# A minibinder for the phage DNA packaging protein Nu1

The target is the phage DNA packaging protein Nu1 from Alteromonadales, or possibly one domain of it.

Target sequence: MIVNRAELADVLGVSVVTIDNRIARGLPVERKGREGKSYKFETSDVIDWHVKNQISKDNPQGTPEGASNGSPSDLKQRKLEAETEISELERDKRRIELAEKKGLVVLVEDVVQGFANEIANLRAQLLNLPRRVAPLIVGEMHEDRVKEVLEDEIDILLTELHERALKEAEELNDE

Starting binder, 64 residues: MLEQLKEDIRTQAFIIRLAKEFKQSPEIIKFLEKRYETMLMIREMILENPDIAEELKIPVSALQ

In silico complex, binder last:
């Protein structure tokens, strides 16, 4: 008897998602679903598969062939496999944590170097300020005019610093 | 690197005082103050994470 996926779910008393999971585990299909076409199943093959894998309403996960829980050597093997998996997960966790820390270190180094570069540039410009200002204030007798010249020159330096910081932020966003 | 950052923090504080003395715009002063706060935050991050501080050290030859 041929049924589709929804009909099979009704026959077995399970959800369609459960049917999809069993397909992934090797549930026999008469015809695989394709674009716009449904799966088809032969009910006798489906029942044989469930019996072979001991799947029932009371045991929905089944007991795979070759699995045994009664032997002491099987329990020891399962314990070793679990301990190995835990050890591998712990190793992977530590590797992820180390990669995150290395990424943070590289970022902090770049930022600190950027501050050092900009401070050094600004310091050099401030040391050159007397040479830039002197020709602008020669012969000026009013203190307020001298203050205005200095304010204007300092505004140039700090505005250039601010604009460079904005431009660098734009370049990081373009990556 | 930590010693360079400490020196740059002091210089940044001086630059903020200079900007206020010469009546720079509030936008510029706010930018400089944000930058100072970022430097302080990075200093604290380095101090709280000794492993990062060890990896962030500049080789002694680069400091001399």
């Amino acid at each position: 008897m041929i049924v589709n996926r929804a009909e099979l779910a009704d026959v077995l008393g399970v959800s369609v998602v459960t049917i999809d999971n069993r397909i992934a585990r090797g549930l026999p299909v008469e015809r695989k679903g394709r674009e716009g076409k449904s799966y088809k199943f032969e009910t006798s093959d489906v029942i044989d598969w469930h019996v072979k894998n001991q799947i029932s309403k009371d045991n929905p996960q089944g007991t795979p062939e070759g699995a045994s829980n009664g032997s002491p050597s099987d329990l020891k093997q399962r314990k070793l496999e679990a301990e190995t998996e835990i050890s591998e997960l712990e190793r992977d966790k530590r590797r992820i944590e180390l990669a995150e820390k290395k990424g943070l270190v590289v970022l902090v180094e770049d930022v600190v170097q950027g501050f050092a570069n900009e401070i050094a540039n600004l310091r050099a410009q401030l040391l050159n300020l007397p040479r830039r200002v002197a020709p602008l204030i020669v012969g000026e007798m009013h203190e307020d005019r001298v203050k205005e010249v200095l304010e204007d020159e300092i505004d140039i330096l700090l505005t250039e610093l601010h604009e460079r910081a904005l431009k660098e932020a734009e370049e990081l966003n373009d990556e | 690197m930590l010693e360079q950052l400490k020196e740059d923090i002091r210089t940044q504080a001086f630059i903020i005082r200079l900007a206020k003395e010469f009546k720079q715009s509030p936008e510029i002063i706010k930018f400089l103050e944000k930058r100072y706060e970022t430097m302080l935050m990075i200093r604290e991050m380095i101090l709280e994470n000794p492993d990062i501080a060890e990896e962030l050290k500049i080789p002694v030859s680069a400091l001399q």

The site spans a short strand, target V105 to L107, and two helical stretches. One presents target V112, F115, I119 and L122, the other target I154, L158, L161 and H162. Charged residues, including target R123, E151 and D155, border this largely nonpolar surface.

All structures and binding effects described here are computed, and none is measured. Each design alters the incumbent, the best binder so far, and its changes are discarded unless it takes over.

## Design 1: E44D and I58M

By the model's reckoning, the E44D and I58M variant binds about as well as the starting binder. Neither position makes lasting contact with the target before or after, which may explain why a shorter acid and a more flexible nonpolar chain matter little. The starting binder remains the incumbent.

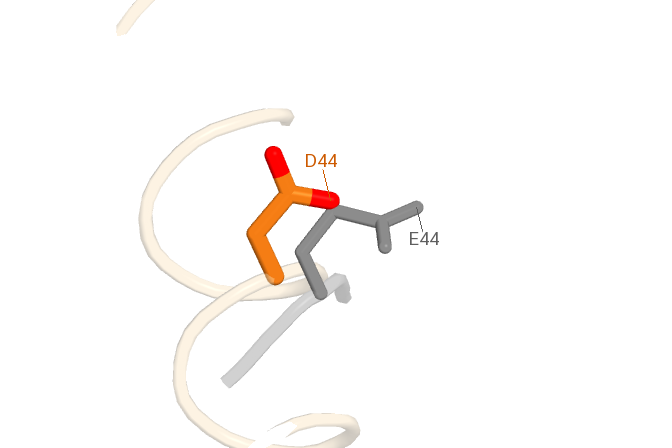
E44D, with the old side chain gray and the new one orange; target residues, blue in other close-ups, are too distant to appear. Each close-up shows one of several predicted models, with close polar atoms joined by dashes; only those that persist from model to model count as bonds in the text.

## Design 2: M1N, K23T, I28R and L32K

For the binder carrying M1N, K23T, I28R and L32K, predicted association is strongly disfavored, and no reliable pose emerges. In the incumbent, binder I28 and L32 lie against target L158, while binder M1 covers target E109 and V112. Burying positive charges beside a leucine is a plausible cost, though the changes cannot be separated.

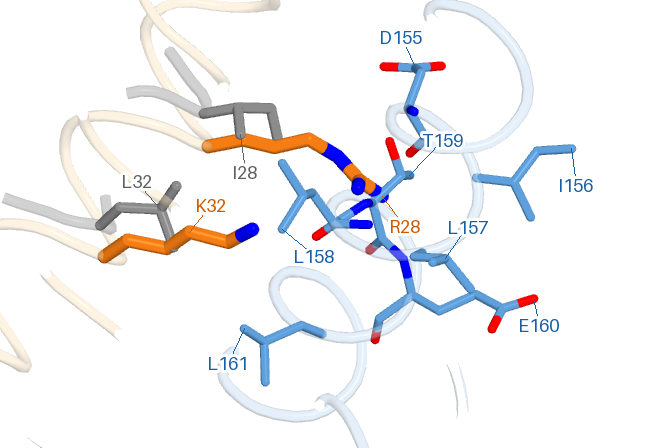
I28R and L32K, laid onto the earlier pose, near target L158, T159 and L161.

## Design 3: Q24Y, F31M, R35A and D51E

Assuming the binder acquires Q24Y, F31M, R35A and D51E, the complex is expected to be far less stable, with no dependable geometry. Binder Q24 normally hydrogen-bonds to the backbone of target E151 and D155, binder F31 rests on target L161, H162 and A165, and binder R35 leans on target F115. Replacing the amide, the ring and the long arginine chain probably disturbs several supports at once.

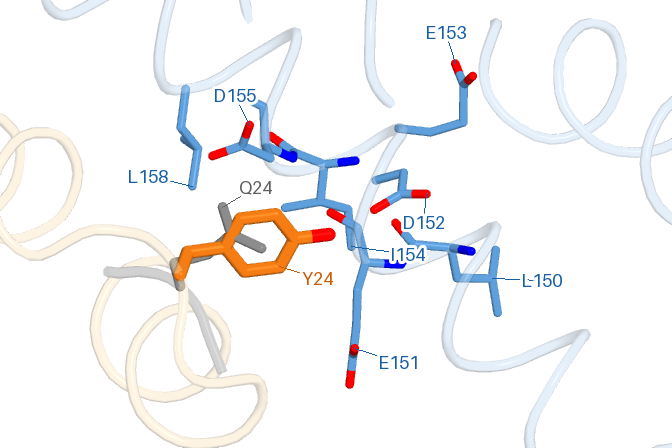
Q24Y, laid onto the earlier pose, beside target E151, I154, D155 and L158.

## Design 4: E54D and K57R

With E54D and K57R, the binder's predicted hold tightens. Neither original residue engages the target steadily. Now binder R57 forms a salt bridge with target E100 and lies along target V105 to L107, while binder D54 grazes target L107 and E109.

The pose shifts, and binder L56, I58 and V60 make backbone hydrogen bonds with target V108, V106 and L104, respectively. This sheet-like pairing appears to outweigh losing the bridge from binder D51 to target K101 and the packing of binder I52. Both changes carry forward.

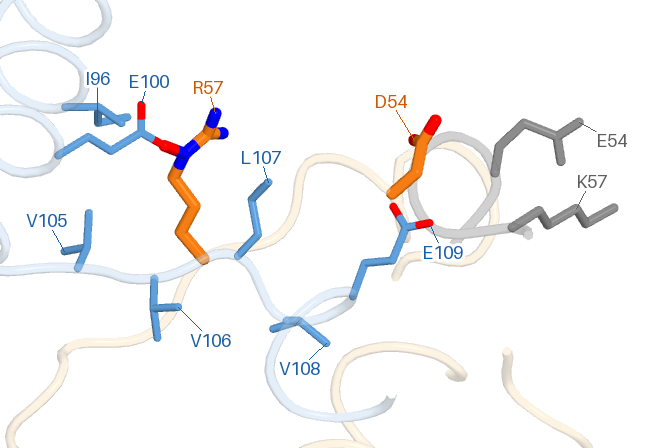
K57R and E54D near target E100 and V105 to E109, with the old binder laid onto the new pose.

## Design 5: D8S, Q12Y, F31A and I42N

Under D8S, Q12Y, F31A and I42N, interaction is predicted to be strongly disfavored, and the binder cannot be placed reliably. Alanine removes the ring that covers target L161, H162 and A165, and asparagine puts a polar amide where binder I42 meets target V111. Lost nonpolar packing is a likely cause, but no single change can be blamed.

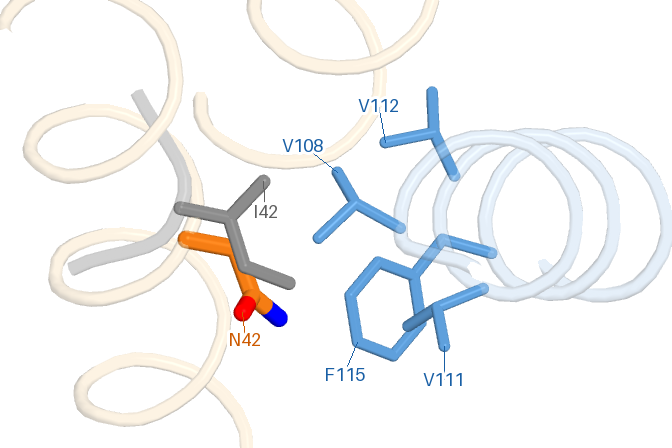
I42N, laid onto the earlier pose, among target V108, V111, V112 and F115.

## Design 6: F22Q and F31Q

The F22Q and F31Q variant is modelled as a far weaker binder, without a settled pose. Binder F22 ordinarily covers target L150, E151 and I154, and binder F31 sits farther along that helix. Glutamine has reach but no broad nonpolar face, which suggests that at least one ring is important.

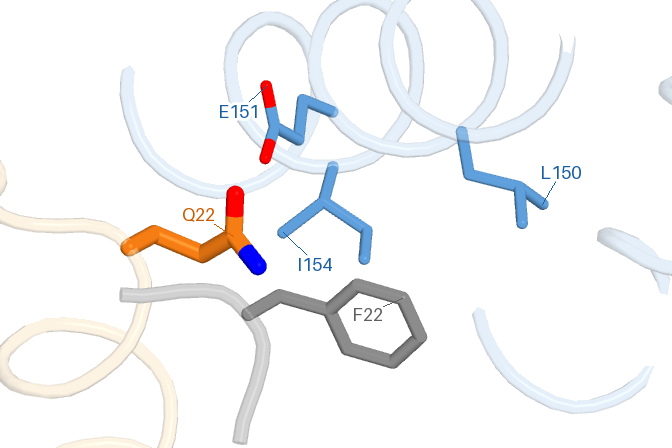
F22Q beside target L150, E151 and I154.

## Design 7: M39K and L47E

For the binder carrying M39K and L47E, computed association is favored over the incumbent. Binder K39 lies against target F115 as methionine does, presumably through its methylene chain, and position 47 stays off the interface. Binder V60 gains packing with target V106 and binder L63 with target F115, while binder D8 and I42 draw back from target I119 and V111. The changed residues' own contacts do not explain the gain. Both changes are kept.

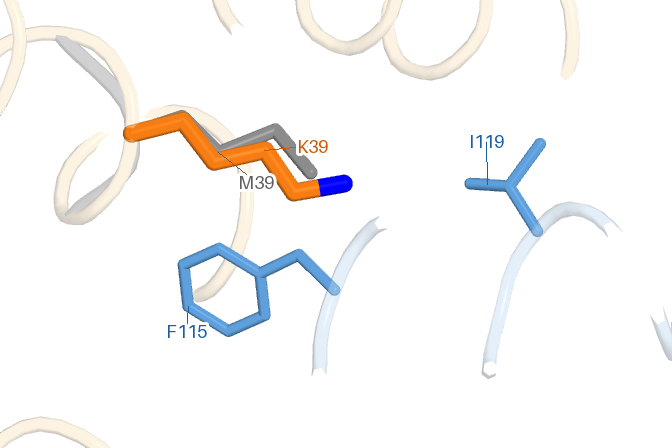
M39K near target F115 and I119, with the old binder laid onto the new pose.

## Design 8: K23N, E44D, A62L and Q64S

Once the binder acquires K23N, E44D, A62L and Q64S, the complex is predicted to be more stable. Binder K23 only brushes target E151, whereas N23 hydrogen-bonds to it, and binder L18 gains packing against target I154. Positions 44 and 62 remain out of steady contact, and position 64 stays marginal. The new hydrogen bond is the most direct explanation, though it is not isolated. This design becomes the incumbent.

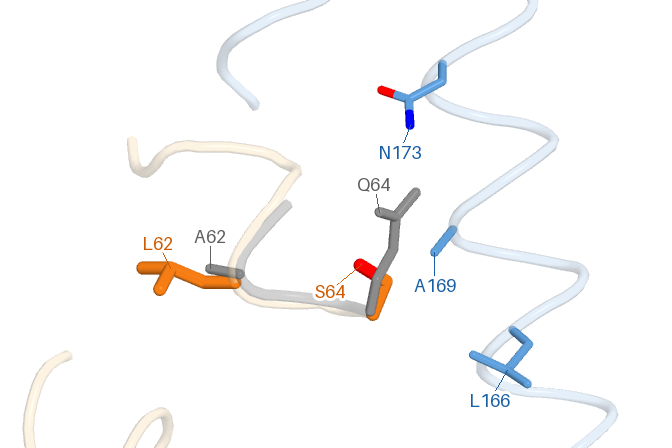
Q64S and A62L near target L166, A169 and N173.

## Design 9: T11Q, Q24Y, I42W and P59W

With T11Q, Q24Y, I42W and P59W, the modelled hold loosens sharply, leaving no trustworthy pose. Every replacement is larger. Binder T11 fits against target I119 and hydrogen-bonds to target R123, while binder Q24 reaches the target's backbone, so crowding or lost hydrogen bonds could be responsible.

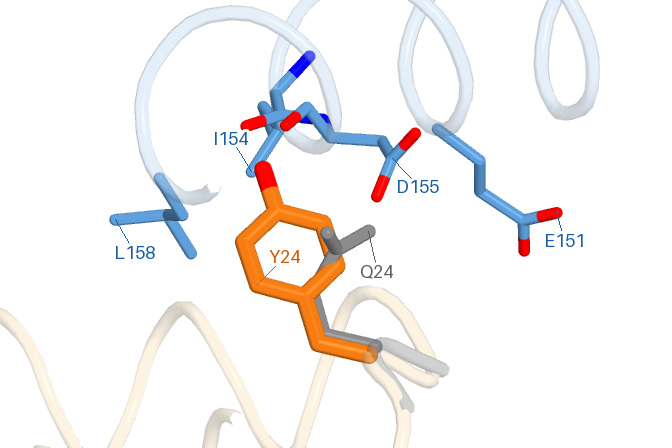
Q24Y, laid onto the earlier pose, with target E151, I154, D155 and L158.

## Design 10: N23T and V60P

Under N23T and V60P, interaction is expected to be heavily disfavored. Proline has no amide hydrogen, and binder P60 loses the backbone bond to target L104 along with packing against target V105 and V106. Binder T23 bonds to target D155 instead of E151, and binder Q24 loses its bond to the backbone of target E151. Both the strand pairing and the loop may contribute.

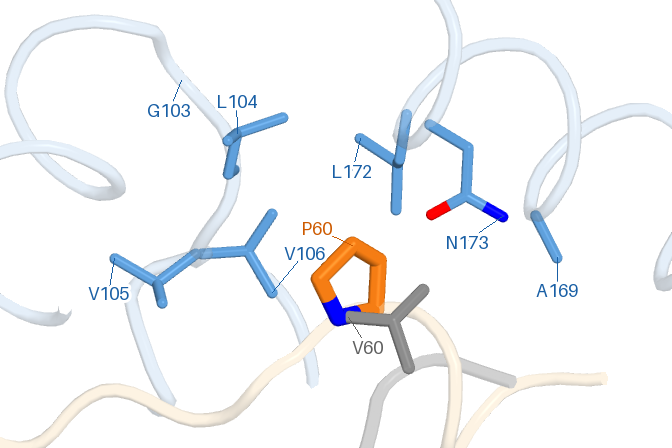
V60P beside target L104, V105, V106, L172 and N173.

## Design 11: Q24N and D54N

By the model's estimate, the Q24N and D54N variant binds more weakly than the incumbent. Binder N24 hydrogen-bonds to target D155 but lacks glutamine's bonds to the backbone and its packing against target I154 and L158. Position 54 keeps the same glancing contacts, so the missing methylene at position 24 is the likelier cause.

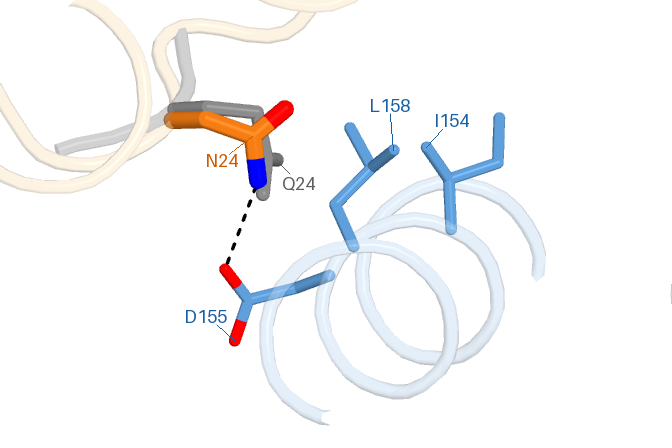
Q24N near target I154, D155 and L158, with the old binder laid onto the new pose.

## Design 12: K6L, K39M, N49Y and S64Q

For the binder carrying K6L, K39M, N49Y and S64Q, predicted association is disfavored. Binder M39 still meets target F115, and the other changed positions touch little or nothing. Elsewhere, binder D8 and I42 regain packing, but binder R35 loses a salt bridge with target E118 and binder T38 leaves target F115. The effect seems indirect.

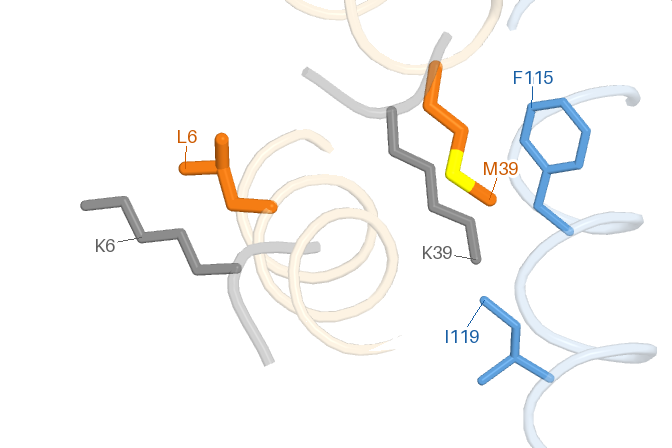
K39M and K6L, with target F115 and I119.

## Design 13: M1L and I28M

If the binder takes on M1L and I28M, the computed complex is less stable. Both positions keep their partners: target E109 and V112 for the first, target L158 and H162 for the second. Despite some gains elsewhere, binder F31, T38 and V60 lose packing with target L161, F115 and L172, respectively. Side-chain shape may therefore affect how the rest of the binder sits.

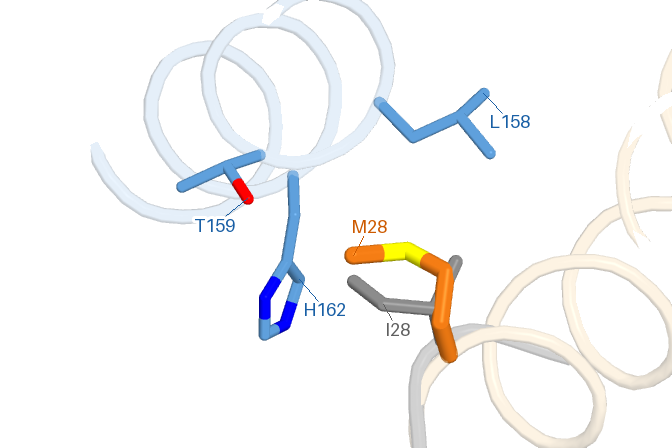
I28M near target L158, T159 and H162, with the old binder laid onto the new pose.

## Design 14: A19L and F31H

With A19L and F31H, the predicted grip loosens greatly. Binder H31, smaller and more polar than phenylalanine, gives up target L161 and H162 and only skims target A165. Binder L19 reaches target L158, but binder N23 and Q24 lose their hydrogen bonds to target E151. Added bulk at position 19 may displace that loop while the histidine covers less surface.

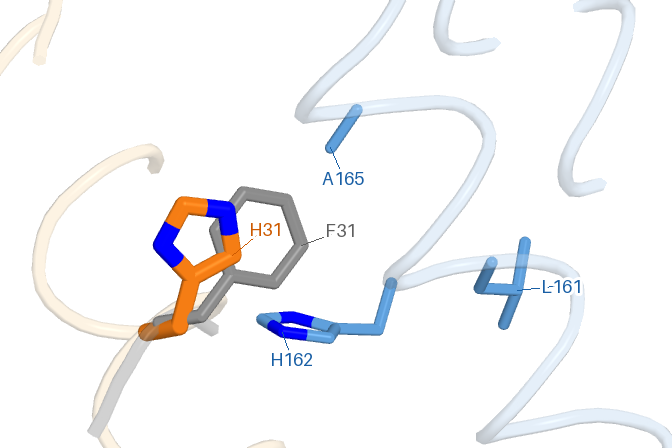
F31H beside target L161, H162 and A165.

## Design 15: Q4R, L5I, A19V and K39Y

Under Q4R, L5I, A19V and K39Y, modelled interaction is strongly disfavored. Binder I5 retains target V112, binder Y39 adds target I119, and binder R4 has only light contact with target A116. Binder V19 presses on target L158, while binder N23 loses target E151 and binder Q24 its bond to the backbone of target D155. Again a larger residue 19 accompanies a disturbed loop, without proving the cause.

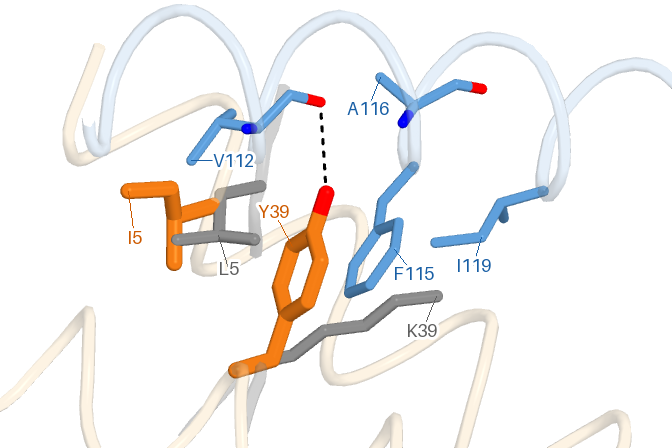
K39Y and L5I with target V112, F115, A116 and I119.

## Design 16: F31S and R35Y

The F31S and R35Y variant is predicted to bind far more weakly and has no reliable placement. Serine cannot cover the patch beneath binder F31, and tyrosine cannot reproduce the salt bridge from binder R35 to target E118. Either loss could matter.

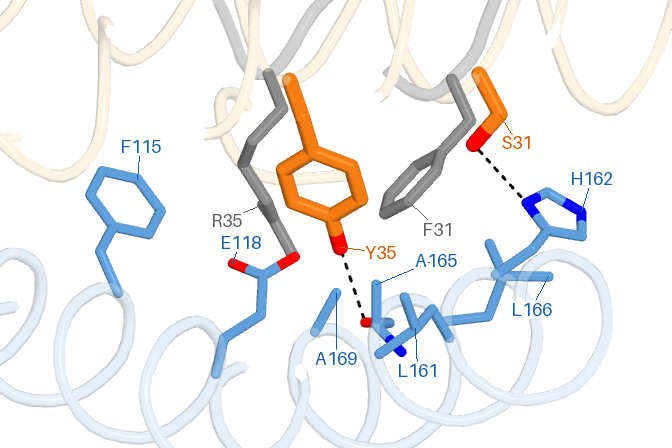
R35Y and F31S near target F115, E118, L161, H162 and A165.

## Design 17: I15M, N23V, T38S and L56T

For the binder carrying I15M, N23V, T38S and L56T, computed association is much less favorable. Binder T56 preserves the backbone bond with target V108, and binder M15 broadens its packing to target I119 and L161. However, binder S38 falls away from target F115, binder V23 cannot hydrogen-bond through its side chain, and binder Q24 loses its bond to target E151. Extra nonpolar contact apparently fails to compensate.

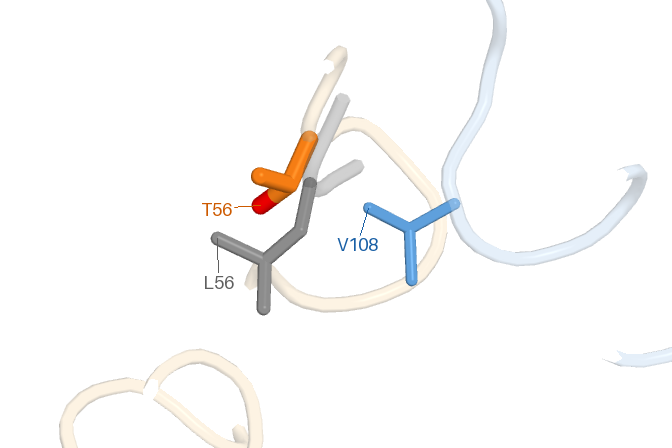
L56T beside target V108.

## Design 18: D54E and R57K

Assuming the binder acquires D54E and R57K, the complex is expected to be far less stable, and its pose becomes uncertain. This reverses design 4. Binder R57 lies along target V105 to L107 whereas binder D54 is peripheral, so arginine's broad, flat guanidinium may help seat the strand. Neither reversal is tested alone.

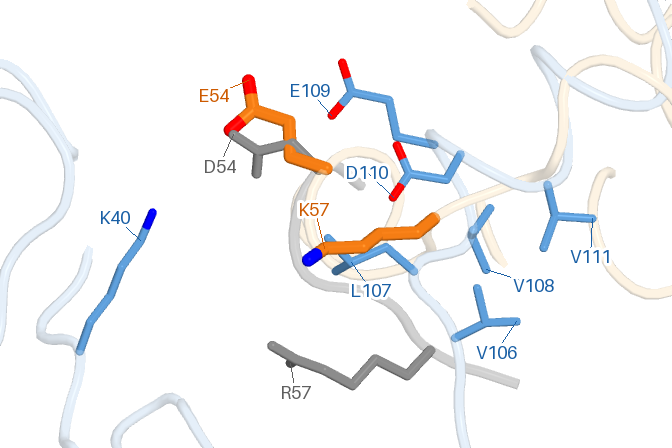
R57K and D54E, laid onto the earlier pose, near target V106 to V111.

## Design 19: T11E and L32V

With T11E and L32V, the predicted hold slackens severely, and no convincing pose remains. Glutamate might seem a partner for target R123, but binder T11 already bonds to it while resting on target I119, where a charge may be costly. Binder V32 also shortens a side chain that only just reaches target L158 and L161.

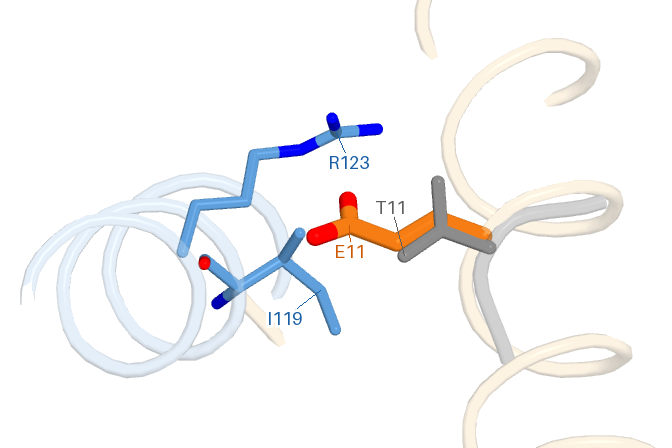
T11E, laid onto the earlier pose, beside target I119 and R123.

## The resulting complex

Design 8 is the best overall, with a confidently modelled interface and far better predicted binding than the start. It carries K23N, M39K, E44D, L47E, E54D, K57R, A62L and Q64S.

Final binder: MLEQLKEDIRTQAFIIRLAKEFNQSPEIIKFLEKRYETKLMIRDMIEENPDIADELRIPVSLLS

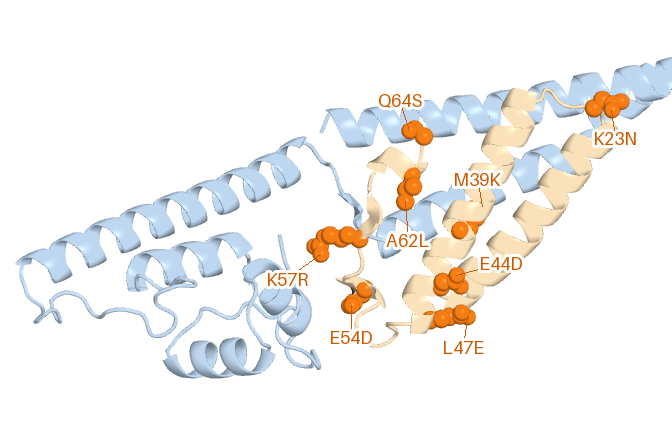
The final complex, with the target pale blue, the binder pale orange and side chains that differ from the start as orange spheres.

## What this target wants

Along the target helix from L150 to A165, the predictions favor phenylalanines at binder positions 22 and 31, isoleucine at 28, and the amides of binder N23 and Q24 for hydrogen bonding. Against the other helix, they favor compact binder T11 beside target I119 and R123, and binder R35, T38 and K39 around target F115, with the arginine also pairing with target E118. At the target strand, they favor backbone pairing through binder L56, I58 and V60, accompanied by binder D54 and R57.

The predictions disfavor designs with smaller or polar replacements for the rings, charges at binder positions 11, 28 or 32, added bulk at 19, a shorter or aromatic residue at 24, or proline at 60. Because every design combines changes, each of these preferences is an inference.